Scientist: The target is a bacterial aspartyl protease: MNSIPFEVPDEHGVILLLAVIDHKFTFRLALDTAATHTTLDSNMLFLAGYELKNSTGEAQIETANGAIRVELYEVQHLECAGLQHSNFSVQVYDFLAHGITTEYDGVVGLDFFRNHKFCVDLRTGELTLV

The starting binder is a nanobody: EVQLVESGGRLVRTGGSLRLSCAASGFTFSSSTMGWFRQAPGKEREVVAAIYSDGSRTTHASFVKGRFTISRDNAKNTVYLQMNSLKPEDTAVYYCAARVRDPADPRHYTTYWGQGTQVTVSS

In silico complex, binder last:
């Protein structure tokens, strides 16, 4: 089966997908087709064993609480929505330190799905890769 | 001076239980995400469990499979690891770690490590 189930959100929710980092930890990522880049909470990466000392670069993103500077890191393996990436570059910042409290550990953006077709069915709660 | 002092490690039999403690000082404990890591001889250090500064979220490595539970007591500046259904492959030195924000630059963090406590699980 090429479908990944998700819980259909209510009026205040978002689509949450299970993700696995480095084959060890399952996390929750919000699906955001308006996000160009995948972004992870730095606390979640600490939980995955990342020391977060040697970023590969910096970027600036806009959030609900204003613009923030983020650091770029490579994660060794990221699986989400039936897709896998090795040595995948992500944007990283501390969600709580910037006043962002959510039920998810990051946002999976368009960069993760590049060159793939996927469909989201909100009636049935299914994400299908085609 | 940041200090993390683990305790509670000892020899136990397969199927047994242990509770590890980590007493923290020298930083604002209630503002720091805390974790337990372990390292077996000849292997790399690996994360076991971690807990957000306010206790609102915990996570555990997949090999834990519900056997270990991390918790914290911010009034006592202490983080705990309850270990149940222990197996020989759980034998390792267990380390407490703290992610401490630089008070002069809140975008920067330093990870501090305790000295470790030995857990040995016999067949």
């Amino acid at each position: 089966m090429n479908s990944i189930p998700f819980e259909v959100p209510d009026e205040h929710g978002v689509i949450l997908l299970l993700a696995v980092i480095d084959h060890k930890f399952t996390f929750r990522l919000a699906l955001d087709t308006a996000a160009t880049h995948t972004t992870l909470d730095s606390n979640m990466l600490f939980l995955a064993g990342y020391e977060l000392k040697n970023s590969t670069g910096e970027a600036q993103i806009e959030t609900a609480n204003g613009a923030i500077r983020v650091e770029l890191y490579e994660v060794q393996h990221l699986e989400c929505a039936g897709l896998q990436h090795s040595n995948f570059s992500v944007q990283v910042y501390d969600f709580l330190a910037h006043g962002i409290t959510t039920e998810y550990d990051g946002v999976v953006g368009l960069d993760f799905f590049r060159n793939h077709k996927f469909c989201v069915d909100l009636r049935t709660g299914e994400l299908t890769l085609v | 001076e940041v200090q993390l002092v683990e305790s509670g490690g000892r020899l136990v039999r397969t199927g047994g239980s242990l509770r590890l403690s980590c007493a923290a000082s020298g930083f604002t404990f209630s503002s720091s995400t805390m974790g337990w890591f372990r390292q077996a001889p000849g292997k790399e250090r690996e994360v076991v469990a971690a807990i957000y500064s306010d206790g609102s979220r915990t996570t555990h490595a997949s090999f834990v499979k519900g056997r270990f539970t991390i918790s914290r007591d911010n009034a006592k500046n202490t983080v705990y690891l309850q270990m149940n259904s222990l197996k020989p492959e759980d034998t390792a030195v267990y380390y407490c770690a703290a992610r401490v924000r630089d008070p002069a630059d809140p975008r920067h963090y330093t990870t501090y490590w305790g000295q470790g406590t030995q857990v040995t699980v016999s067949s």

Where do they meet?

Colleague: The nanobody covers a target helix bearing Ser42, Asn43, Phe46 and Leu47, while its Arg57 and Arg99 form salt bridges with target Asp105 and Asp94, respectively. Numbering is sequential along each chain, not an antibody scheme. All structures, and all verdicts on whether binding rises, falls or holds, are computed rather than measured.

Scientist: Each round is compared with the parent, the best design so far. Claim: Y52I makes a better binder. Agree or disagree?

Colleague: Agree, it is predicted to bind better and becomes the parent. In CDR2, Tyr52 hydrogen-bonds to target Asp41 and rests against Asn43, whereas isoleucine meets target Met44. Binder Arg57 now pairs with Asp41, so the smaller hydrophobic side chain may also help by freeing that acid.

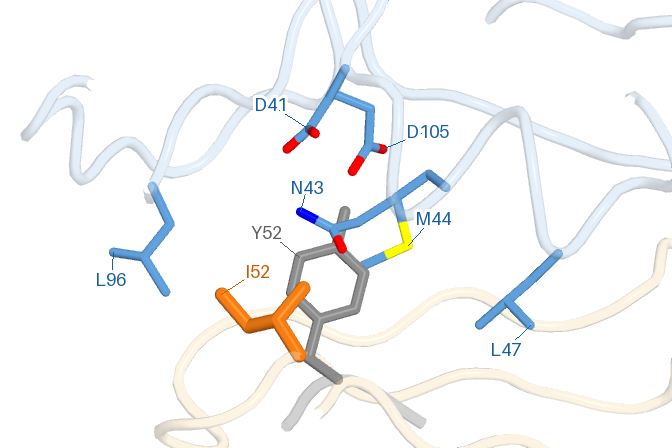
Y52I near target Asp41, Asn43 and Met44, with the old side chain gray, the new one orange and target residues blue. In every panel, a dashed line is a polar contact in that particular model; some don't hold up in repeat predictions, and the text doesn't count them.

Scientist: Which direction does affinity move with T33P?

Colleague: Downward, by prediction, so the parent stays. Thr33 in CDR1 hydrogen-bonds to target Asn43, which proline's side chain cannot do. That loss may matter, but the variant has no reliable modelled placement.

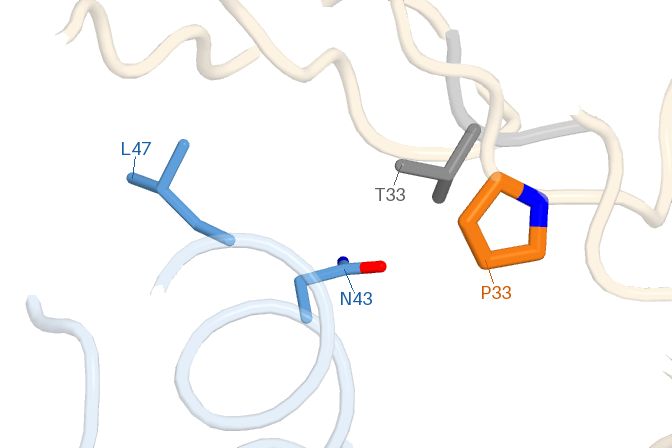
T33P beside target Asn43 and Leu47.

Scientist: Does S53D/H108K sacrifice binding strength?

Colleague: Yes, predicted strength falls, and both are dropped. Binder Ser53 grazes target Leu96, and His108 in CDR3 leans on target Leu52. Charges may suit those oily neighbors poorly, but the variant's position is uncertain and neither mutation can be singled out.

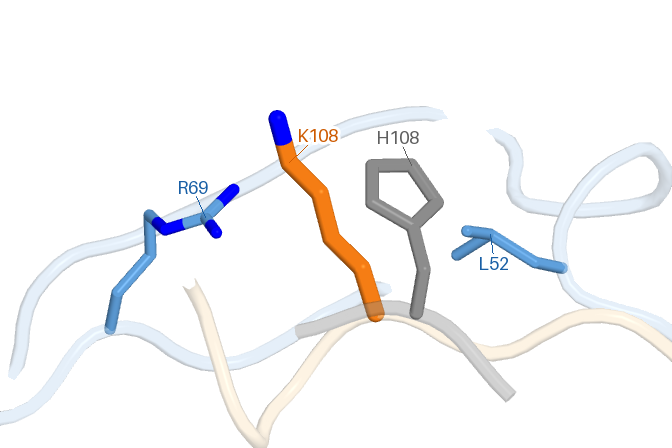
H108K with target Leu52 and Arg69.

Scientist: Claim: T111W beats the parent. Agree?

Colleague: Disagree; it is expected to bind worse. Thr111 in CDR3 only brushes target Phe46. Tryptophan may be too bulky there, though no dependable complex emerges to show it. Threonine stays.

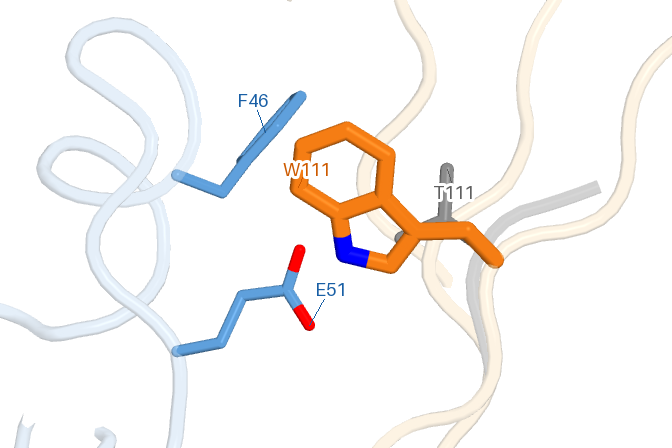
T111W near target Phe46 and Glu51.

Scientist: Where does R99S take affinity?

Colleague: Downward in the prediction, so arginine remains. Arg99 in CDR3 lies along target Ser42, Asn43 and Phe46, hydrogen-bonding to Asn43. Serine is probably too short to cover that surface, although its contacts are unresolved.

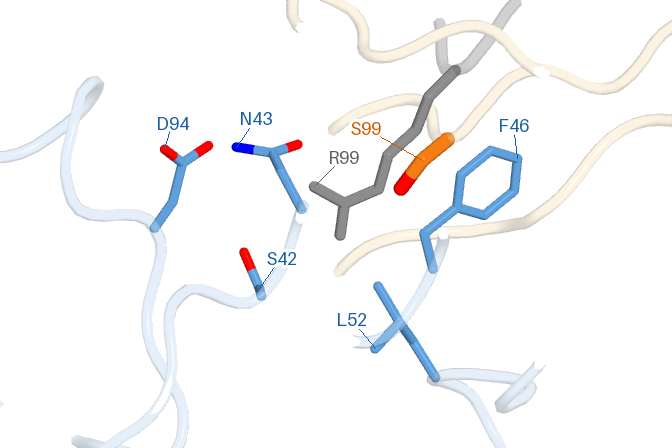
R99S with target Ser42, Asn43 and Phe46.

Scientist: Does T33P/R107V cost binding strength?

Colleague: No, predicted strength improves, and both carry forward. Binder Arg107 sits near target Arg69, positive against positive, while valine nestles against Arg69 and Val70. Binder position 33 trades its hydrogen bond to target Asn43 for contact with Phe46. The nanobody shifts, its framework Val47 leaving target Phe25 and Leu47 for Gly49. Since T33P alone fares worse, relieving the repulsion plausibly drives the gain, though proline may suit the new orientation.

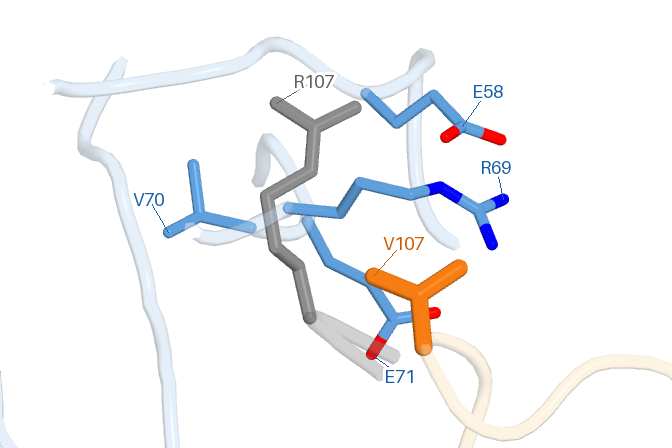
R107V near target Arg69 and Val70, with the old binder laid onto the new pose.

Scientist: Claim: Y109S is a better binder. Agree or disagree?

Colleague: Agree, as modelled, and it becomes the parent. Tyr109 in CDR3 skims target Glu71 and Asp94, and serine skims only Glu71. The benefit may be indirect, with the loop settling once the ring is gone: binder Arg101 gains a salt bridge to target Asp94, and binder Arg99 reaches target Leu52 and hydrogen-bonds to Tyr73.

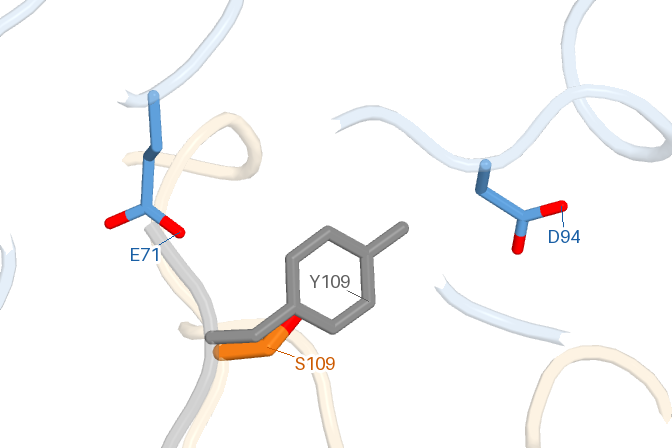
Y109S beside target Glu71 and Asp94.

Scientist: Which way does affinity go with R99L/T110Y?

Colleague: Upward, by computation, and both are kept. Binder Leu99 gives up arginine's contacts with target Leu52 and Tyr73, and sits against Ser42 and Phe46, a reasonable home for a nonpolar side chain. Neither threonine nor tyrosine at binder position 110 touches the target consistently. This round alone cannot divide the credit.

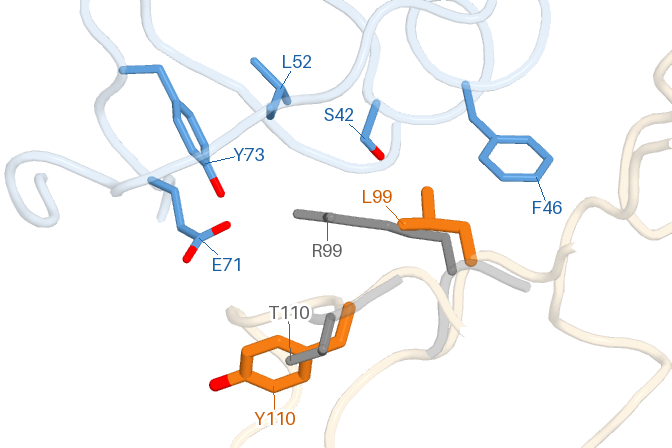
R99L/T110Y with target Ser42, Phe46, Leu52 and Tyr73.

Scientist: Does P33I/D54M sacrifice strength?

Colleague: Yes, the predicted loss is large, and the parent stands. Binder Pro33 rests on target Phe46, while Asp54 in CDR2 hardly reaches target Leu96. The larger hydrophobic replacements might disturb either loop, but the variant cannot be placed with confidence.

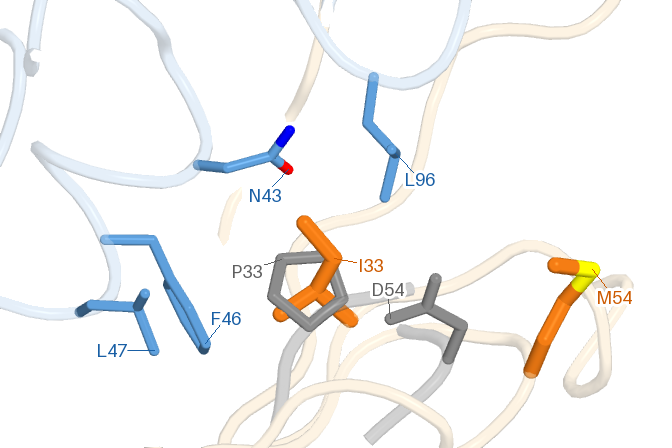
P33I/D54M near target Phe46 and Leu96.

Scientist: Claim: A50V/V107K improves on the parent. Agree?

Colleague: Disagree; predicted binding is far worse, with no trustworthy arrangement. Ala50 in CDR2 fits against target Leu47, where valine may crowd. Lysine at binder position 107 would return a positive charge beside target Arg69. Either could be responsible, and neither is kept.

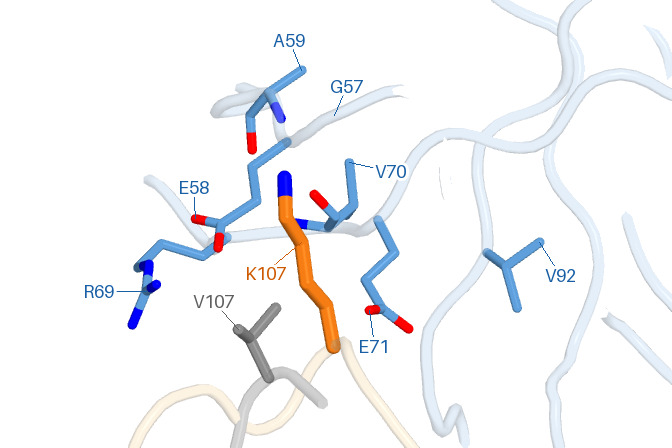
V107K near target Arg69 and Val70, with the variant laid onto the earlier design's pose.

Scientist: How does affinity move with H108K?

Colleague: It stays about level in the prediction, so histidine is retained. Binder His108 now hydrogen-bonds to target Glu58 and Glu71. Lysine simply lies against Glu71, but its positive charge near those acids may offset the lost bonds.

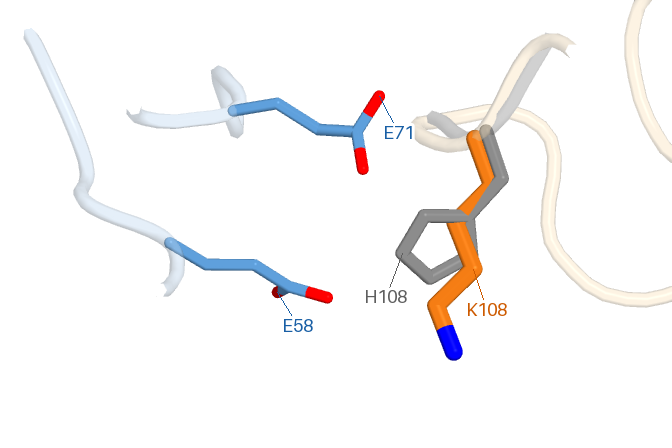
H108K with target Glu58 and Glu71.

Scientist: Does T59M/A98W give up binding strength?

Colleague: Yes, a great deal by prediction, so both are discarded. Binder Thr59 touches target Leu47 and hydrogen-bonds to its backbone, and methionine lacks the hydroxyl for that. Binder Ala98 just brushes target Phe46, where tryptophan may not fit. With no convincing complex, both explanations are tentative.

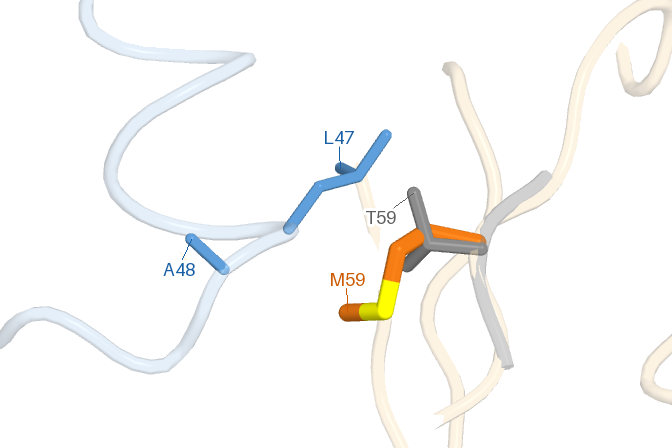
T59M beside target Leu47 and Ala48, with the variant laid onto the earlier design's pose.

Scientist: Claim: L99H binds better than the parent. Agree or disagree?

Colleague: Disagree; it is predicted to bind far worse, and leucine stays. Histidine touches the same target residues, Ser42 and Phe46, so the contacts don't explain the drop. Perhaps its rigid, polar ring is costly to bury there.

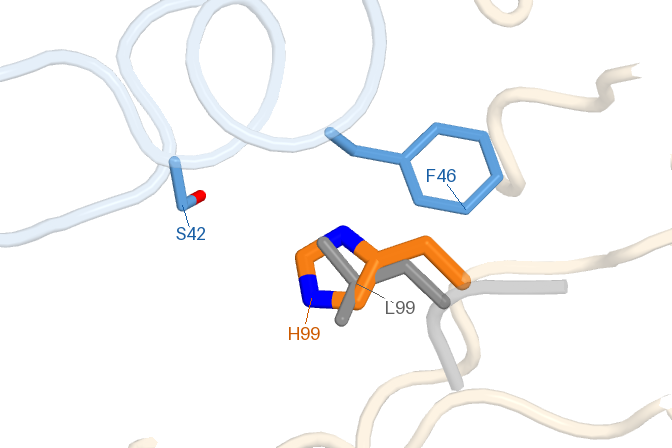
L99H against target Ser42 and Phe46.

Scientist: Which direction does A50D/L99Y send affinity?

Colleague: Steeply downward, as computed, leaving the parent in place. Aspartate would put a charge where binder Ala50 meets target Leu47, and tyrosine a large ring where binder Leu99 meets target Ser42 and Phe46. Either might spoil the fit, but the variant's geometry is unreliable.

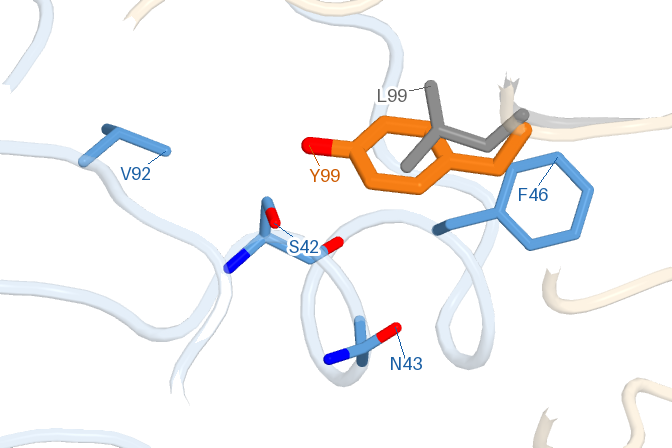
L99Y near target Ser42 and Phe46, with the variant laid onto the earlier design's pose.

Scientist: Does R101S/H108N sacrifice strength?

Colleague: Yes, modelled binding weakens, and neither is adopted. Binder Arg101 lightly touches target Asp94 and Ala97, while serine makes no lasting contact. Binder Asn108 loses histidine's hydrogen bonds to target Glu58 and Glu71, merely grazing the latter. Together they probably loosen CDR3's hold on these acids.

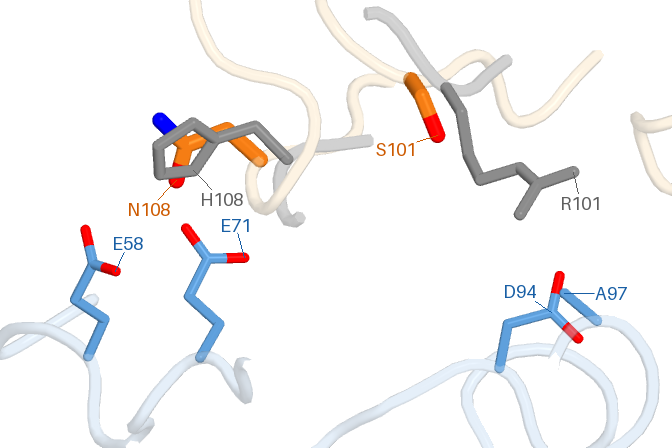
R101S/H108N with target Glu58, Glu71, Asp94 and Ala97.

Scientist: Claim: P33N/V107R is the better binder. Agree?

Colleague: Disagree; it is expected to be much worse, so the parent holds. Binder Asn33 keeps the contact with target Phe46 and adds a hydrogen bond to Asn43. However, binder Arg107 scarcely meets target Arg69 and loses Val70, while binder His108 loses its bond to target Glu58. Renewed repulsion is a plausible cause, though it isn't isolated.

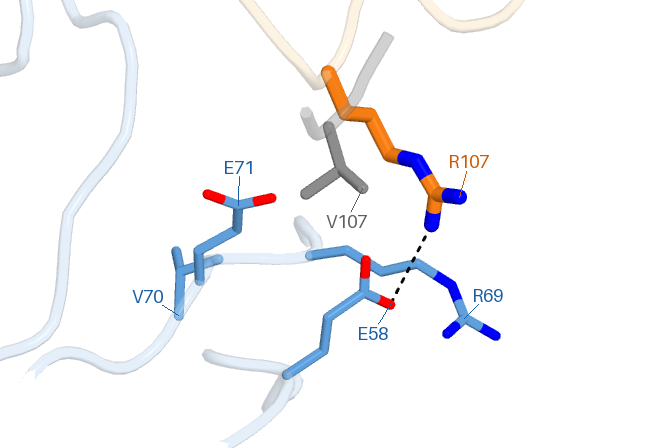
V107R near target Glu58, Arg69 and Val70.

Scientist: Where does affinity go with L99R?

Colleague: Essentially nowhere, by prediction, and leucine is kept. Arginine retains target Phe46 and exchanges Ser42 for Leu52 and a hydrogen bond to Tyr73, apparently an even trade. This reversal suggests that T110Y contributes to the earlier R99L/T110Y gain, although no direct contact explains how.

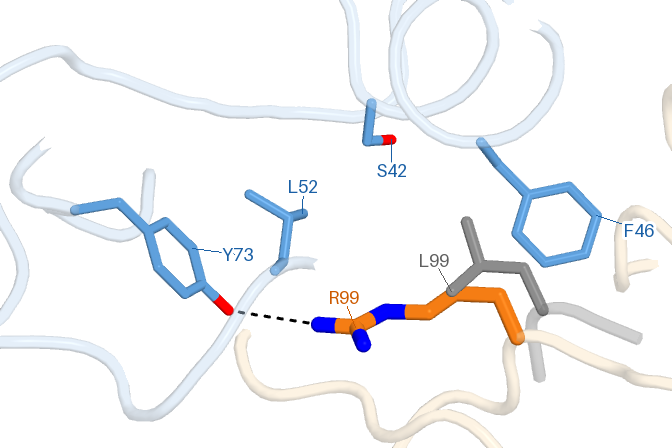
L99R with target Ser42, Phe46, Leu52 and Tyr73.

Scientist: Which design is best overall?

Colleague: The one carrying T33P/Y52I/R99L/R107V/Y109S/T110Y. It is predicted to bind far better than the start, with moderate confidence in its interface. Its sequence is: EVQLVESGGRLVRTGGSLRLSCAASGFTFSSSPMGWFRQAPGKEREVVAAIISDGSRTTHASFVKGRFTISRDNAKNTVYLQMNSLKPEDTAVYYCAALVRDPADPVHSYTYWGQGTQVTVSS

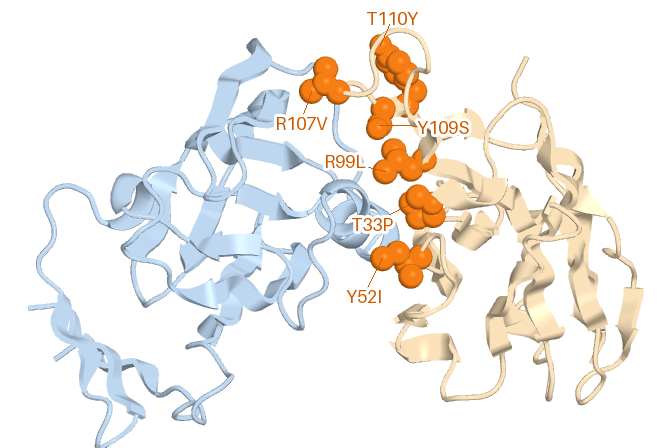
The final complex, with the target pale blue, the binder pale orange and side chains that differ from the start as orange spheres.

Scientist: So what does this target want from a binder?

Colleague: The predictions favor compact, mostly nonpolar side chains around its helix: binder Pro33 on target Phe46, binder Ala50 on target Leu47, and binder Ile52 against target Asn43 and Leu96. Binder position 99 takes leucine or arginine, both offering aliphatic carbons to Phe46, while serine and histidine fare poorly.

Polar contacts surround that core. Binder Thr59 bonds to the backbone of target Leu47, binder Arg57 pairs with target Asp105, and the binder's own Asp105 pairs with target Arg69. Facing target Glu58 and Glu71, binder position 108 accepts histidine or lysine. Nearby in CDR3, the favored residues are valine at 107, a small serine at 109 and, less certainly, tyrosine at 110.

The predictions discourage tryptophan at binder position 111. On the weaker evidence of paired mutations, they also argue against bulk or charge beside target Leu47, and against a positive charge facing target Arg69.